The starting design is a helical minibinder that lays its second and third helices against the target, a nuclear transport factor 2 family protein from Erythrobacter.

Target: MRLRNIIFTAAILTASPVVGAEEDNPENGQDQSAARAVQAHVDAYRSGDLGRFLGTFAPDAIVNLNGVTVATGHQQISALYRVNFVQGAPAIRVDSSGMNGDLLFLSIAYIFPDGSEVCCSYSEYEVTNGKITRLYTQG

Starting design: MSVKEELKKLTRRLKRHDDANYREALLELLDRLNELAEENADDDDDAYEEYRELVELYWEVMKLYLRHRSRRRRRRRR

Computed backbone of the complex, before any changes:
């Protein structure tokens, strides 16, 4: 399946085997790792499974709302997002995604049970070792 | 002091279209929701209903916030 908006499909095809032992470190695929981590984050949100959603964050990840850290670690992130996973909470649709500098961004719409929609919540992500380490959101 | 009642008044009074006021209201609602969850209100039907009402108010404020930002973005683009 092709990810059409992965512009930094930095699968720069340097998969050429190399001299000797290449140190295959998960960090060497950071660009693809960021896209996969954020995709897993979106998939987990859509699944309605808060535990799966928390698992996309590093254990010491932070969430920053407009310049203020509002959650650190899985317990505080859970407290911040629990309201998104209760019965009747809106679903999400990704309206756009891309890069803002070195950060992957998402712009999402909320789709409420009564059919109303509101756009957009904006978020930027830092990813390390396949996990979200920092989420910068405007709400 | 009823956080829900004060936040309802706040959402009615957001006449200045100040994003910070919406965000402050959202954070206050989250703090209140987390306090209710920690108090184990599950055994009290009235407390559970209050929790659910605050969840609904949270999403109402979020809708107002995002709609306010959306109108500002359209104006700036014109």

The binder's second helix meets target Leu65, Asn66, Ala79, Arg82 and Val83. Its third runs from target Val83 and Val86 across Tyr110, Phe112 and Val118, with binder Trp59 at the centre. All structures here are computed, and every statement about binding rests on a prediction rather than a measurement. Each variant edits the parent, the best binder so far.

Binder Leu30 rests on target Val83, and binder Leu66 on target Tyr110, Val118 and Cys120. What do Leu30→Met and Leu66→Ser do together?

Prediction: The pair is predicted to weaken binding greatly. Met30 still meets target Val83, but Ser66 keeps only target Val118, and the binder shifts. A small polar side chain probably covers this hydrophobic patch poorly, though either edit may contribute.

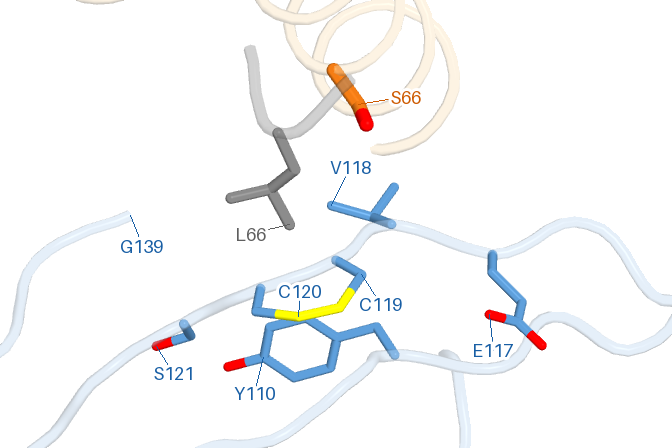
Leu66→Ser near target Tyr110, Val118 and Cys120, with the old side chain gray, the new one orange and target residues blue. Each close-up shows one of several predicted models, with close polar atoms joined by dashes; the description keeps to bonds found in a majority of the models.

Binder Val55 lies against target Val83 and Val86. How does Val55→Ala fare?

Prediction: Binding is predicted to stay about the same. Alanine only grazes those valines, but the binder shifts and its Tyr51 engages target Arg82 and Val83, perhaps compensating.

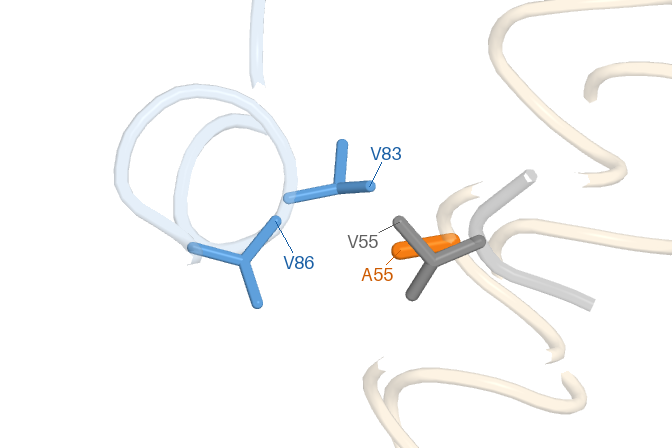
Val55→Ala beside target Val83 and Val86.

Binder Arg23 touches target Leu65 and Asn66, hydrogen bonding to the latter. What follows from Arg23→Thr?

Prediction: Little change in binding is expected. Threonine keeps the leucine contact and the hydrogen bond, so arginine's length and charge seem dispensable.

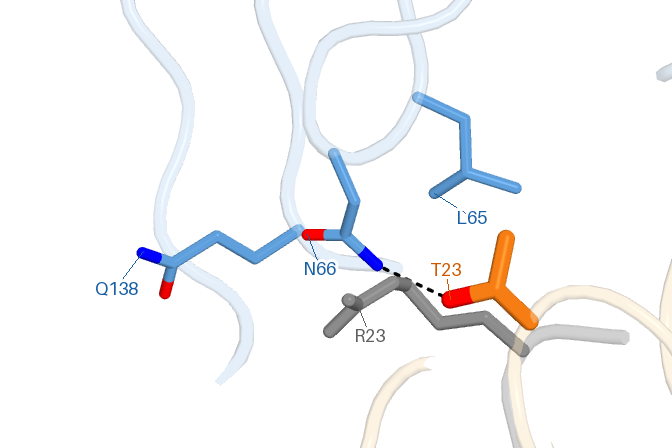
Arg23→Thr beside target Leu65 and Asn66.

And Arg23→Ile, at the same spot?

Prediction: Modelled binding again holds level. Isoleucine touches both target residues without the hydrogen bond, while binder Asp19 forms one to target Asn66, possibly standing in.

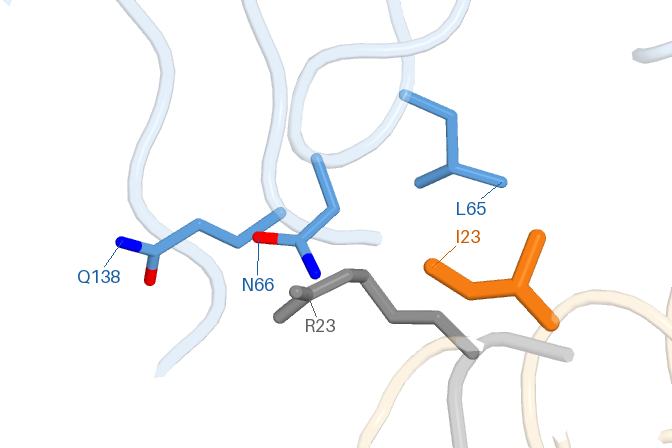
Arg23→Ile beside target Leu65 and Asn66.

Binder Lys63 leans on target Phe112. What comes of Lys63→Phe?

Prediction: No real difference in binding is predicted. The ring touches target Phe112 and also Val118, but the added contact brings no evident benefit.

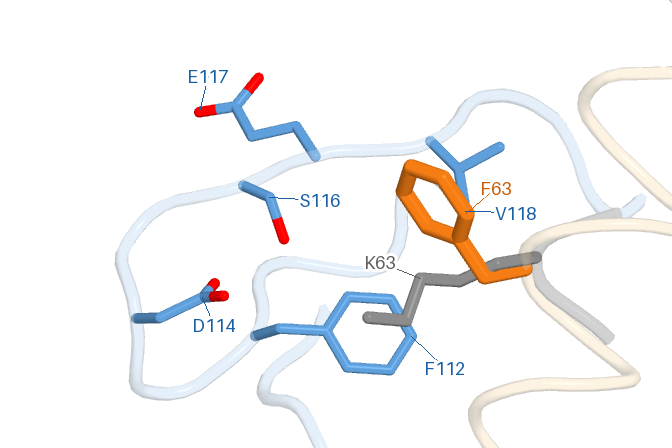
Lys63→Phe near target Phe112 and Val118.

Binder Leu27 contacts target Leu65, while binder Arg67 skims target Ser116, Glu117 and Val118. What about Leu27→Phe with Arg67→His?

Prediction: This variant is predicted to weaken binding. Phe27 adds target Val70 and Leu80, His67 brushes only target Val118, and binder Tyr65 loses a hydrogen bond to the target backbone. The larger ring may disturb neighbouring contacts, but the edits cannot be separated.

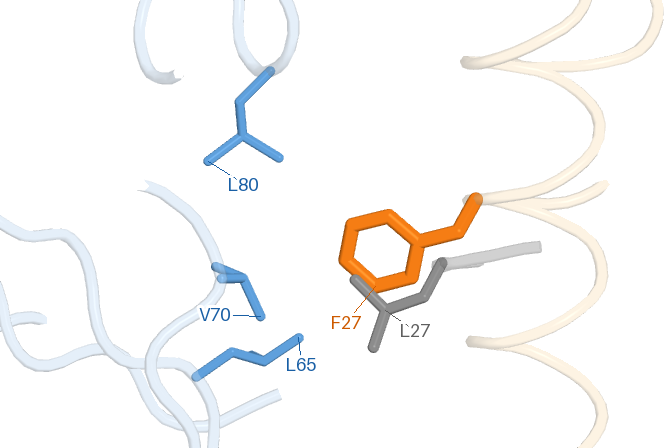
Leu27→Phe among target Leu65, Val70 and Leu80.

Back at binder Lys63, against target Phe112, what does Lys63→Tyr do?

Prediction: It leaves predicted binding essentially unchanged. Tyrosine meets the same target residues as phenylalanine, and its hydroxyl appears to add nothing.

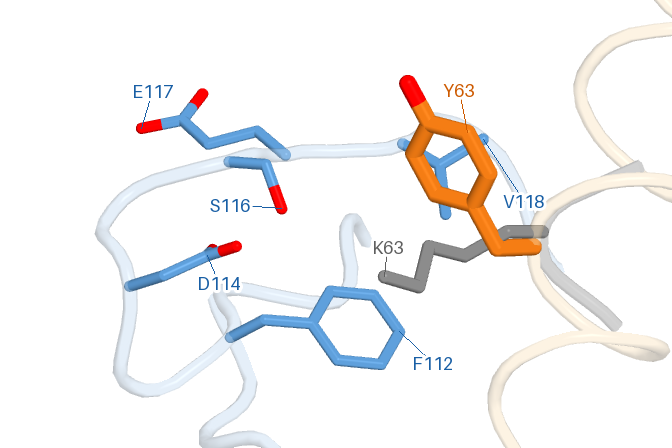
Lys63→Tyr near target Phe112 and Val118.

Binder Tyr58 covers target Val83. What happens when Tyr58→Asn accompanies Lys63→Arg, over target Phe112?

Prediction: Together they are predicted to weaken binding. Both new residues keep the old partners. Since position 63 has tolerated other changes, the likelier cost is replacing a broad ring with a small polar amide beside a hydrophobic valine.

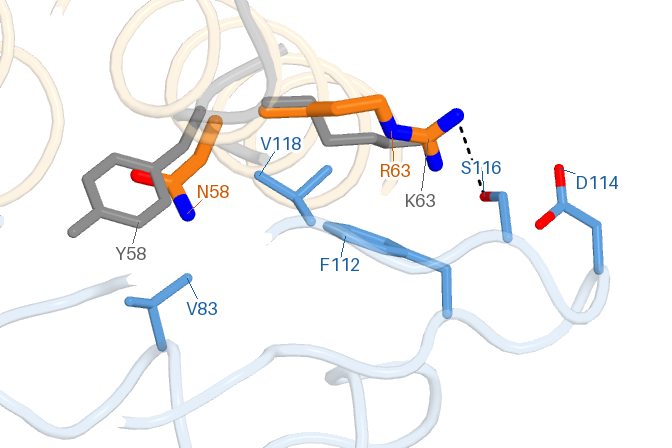
Lys63→Arg and Tyr58→Asn, with target Phe112 and Val83.

Binder Ala37 hardly reaches target Arg82, and binder Tyr51 only grazes target Arg82 and Val86. How do Ala37→Val and Tyr51→Phe fare?

Prediction: They are predicted to strengthen binding, and this variant becomes the parent. Val37 settles against target Arg82, Phe51 against target Val86, and binder Leu30 gains target Leu80. Closer nonpolar packing is a plausible reason, though neither edit is tested alone.

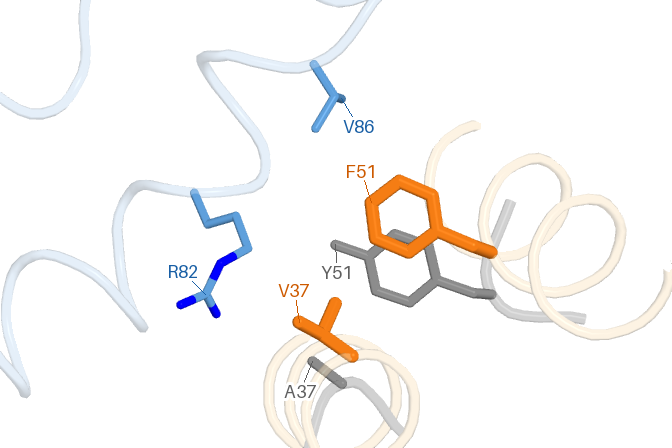
Tyr51→Phe and Ala37→Val beside target Val86 and Arg82.

In this parent, binder Lys63 still lies on target Phe112. What is the effect of Lys63→Ile?

Prediction: Computed binding stays much as it is. Like the aromatic rings, isoleucine adds target Val118, suggesting that extra hydrophobic contact here counts for little.

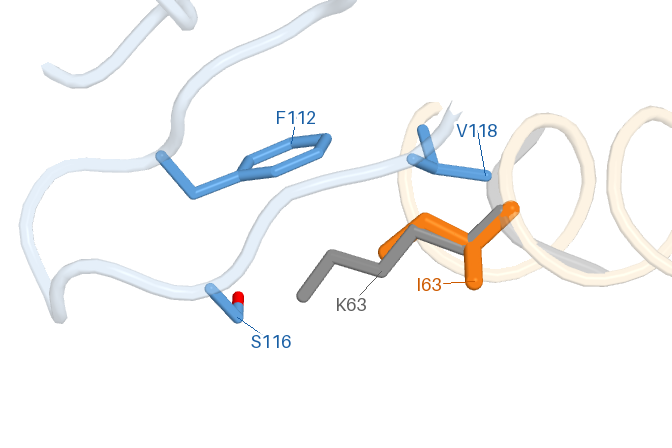
Lys63→Ile near target Phe112 and Val118.

Binder Leu30 now touches target Leu80 and Val83. What does Leu30→Met do by itself?

Prediction: The edit is predicted to weaken binding. Methionine keeps both partners, so the contacts offer no explanation; its flexible chain may be costlier to hold in place.

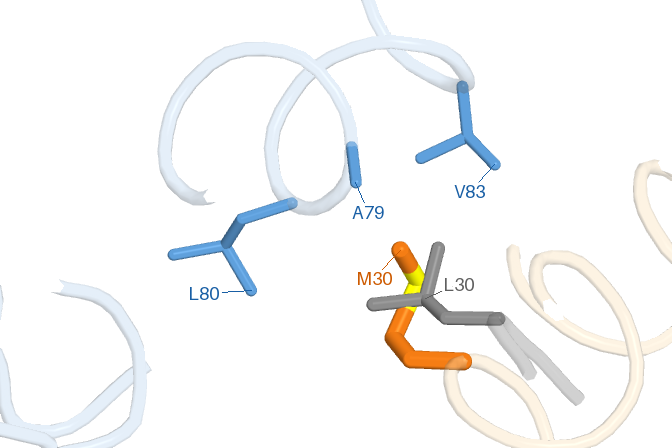
Leu30→Met near target Ala79, Leu80 and Val83.

What about Leu30→Ile, facing the same two residues?

Prediction: This change is predicted to strengthen binding and is carried forward. Ile30 touches only target Val83, but binder Trp59 gains target Ala89 and binder Lys63 forms a salt bridge with target Asp114. Although some other contacts go, the branched shape may seat the helices more favourably.

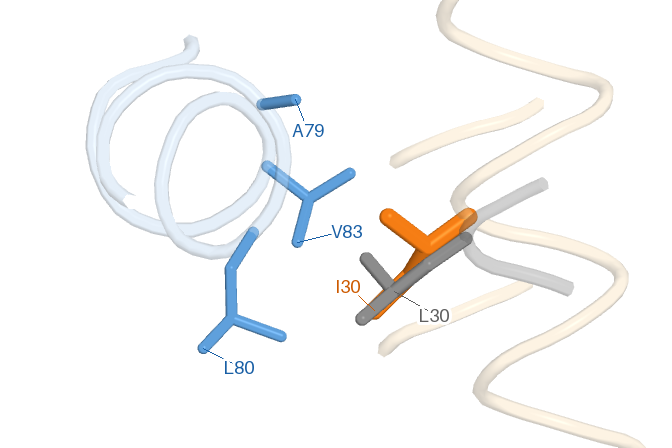
Leu30→Ile near target Ala79, Leu80 and Val83.

Binder Lys4, in the first helix, has no lasting target contact, and binder Leu27 touches target Leu65. What follows from Lys4→Glu with Leu27→Phe?

Prediction: The combination is predicted to weaken binding. Glu4 makes no lasting contact either. Phe27 adds target Val70, while binder Lys63 loses its bonds to target Asp114 and Ser116. Both variants with Phe27 fall behind, which casts suspicion on the ring without isolating it.

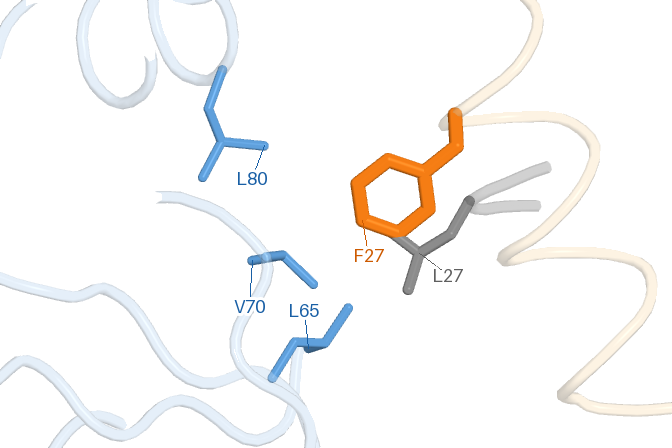
Leu27→Phe among target Leu65, Val70 and Leu80.

Binder Arg23 now touches just target Leu65, and binder Val55 sits on target Val83 and Val86. What if Arg23→Ile and Val55→Ala are combined?

Prediction: They are predicted to weaken binding sharply, although each is neutral in the starting design. Ile23 keeps its partner, but Ala55 scarcely reaches the valines and binder Ile30 loses target Val83. Perhaps the earlier compensation is unavailable with Phe in place of binder Tyr51. Tolerance in one parent need not transfer to another.

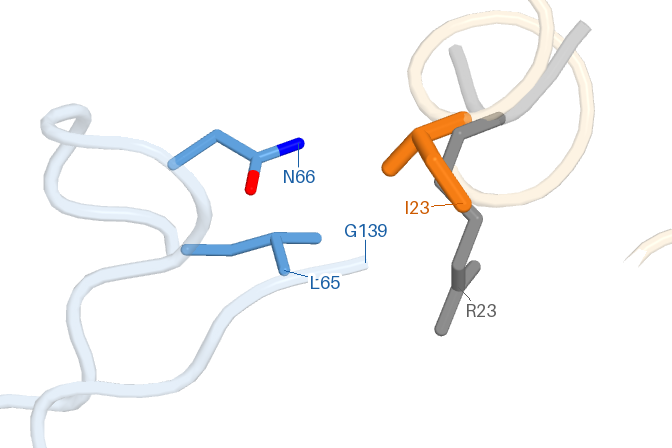
Arg23→Ile near target Leu65 and Asn66.

With binder Val55 on those same target valines, what does Val55→Met do?

Prediction: Methionine here is predicted to weaken binding. It trades target Val83 for Gly88 while keeping Val86, and binder Trp59 loses its hydrogen bond to the backbone of target Val83. The longer chain probably unsettles this central cluster.

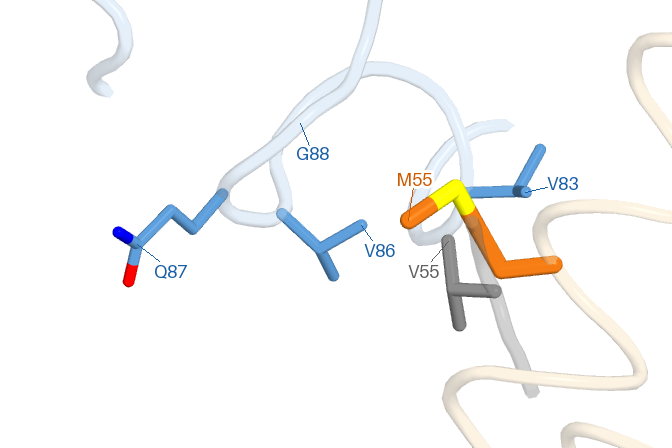
Val55→Met near target Val83, Val86 and Gly88.

Neither binder Thr11 nor Met62 holds a steady target contact in this parent. How do Thr11→Val and Met62→Phe fare?

Prediction: These edits are predicted to weaken binding. Val11 still has no steady partner. Phe62 reaches target Tyr110 and Gly139, but binder Trp59 loses target Tyr110 and binder Ile30 loses target Val83. The new ring may compete with the tryptophan.

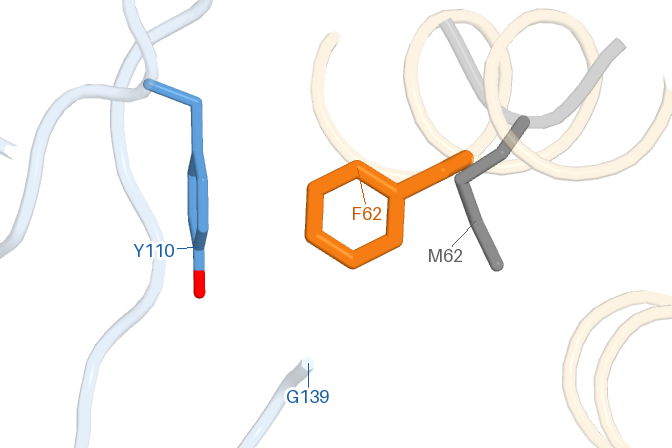
Met62→Phe beside target Tyr110 and Gly139.

Binder Phe51 rests on target Val86, and binder Tyr58 on target Val83. What comes of Phe51→Trp with Tyr58→Ile?

Prediction: The pair is predicted to weaken binding substantially. Each keeps its partner, yet binder Ile30 loses target Val83 and binder Leu27 slips from target Leu65 to Val70. Extra bulk at 51, the missing ring at 58, or both may misalign the helices.

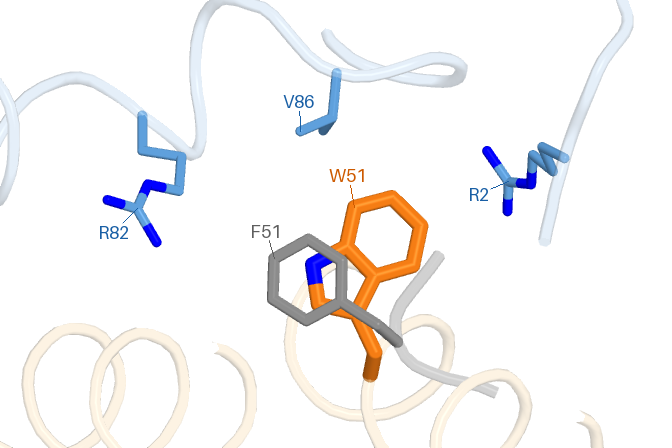
Phe51→Trp near target Arg82 and Val86.

The best design overall carries Leu30→Ile, Ala37→Val and Tyr51→Phe. It is predicted to bind more strongly than the start, with a confidently modelled interface.

Final design: MSVKEELKKLTRRLKRHDDANYREALLELIDRLNELVEENADDDDDAYEEFRELVELYWEVMKLYLRHRSRRRRRRRR

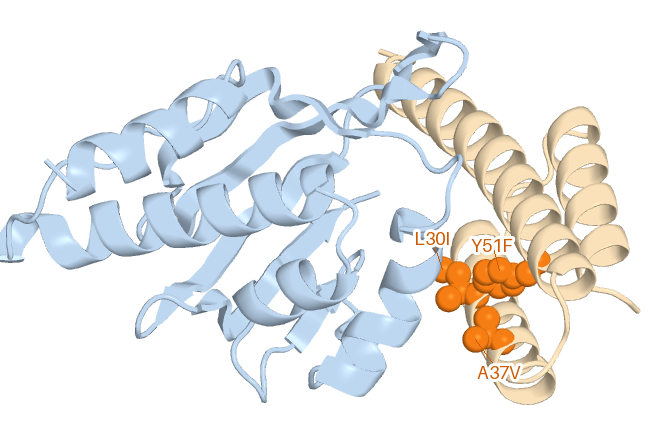
The final complex, with the target pale blue, the binder pale orange and side chains that differ from the start as orange spheres.

For this target, the predictions favor closely fitted nonpolar packing around its Val83 and Val86. On the binder, that means isoleucine at 30, valine at 55, probably tyrosine at 58, and the pairing of Val37 with Phe51. Binder Trp59, never edited, spans target Val83 to Phe112, and binder Asn34, also untested, hydrogen bonds to target Ala79 and Arg82. Leucine appears to suit position 27, against target Leu65, and position 66, against target Tyr110 and Val118.

Binder positions 23 and 63 accept varied side chains in earlier parents, though Lys63 ends up paired with target Asp114. The predictions disfavor methionine at 30 or 55 and combining Ile23 with Ala55. Less certainly, since these edits come in pairs, they argue against small polar residues at 58 or 66 and added aromatic bulk at 27, 51 or 62. Throughout, fit appears to matter more than touching additional target residues.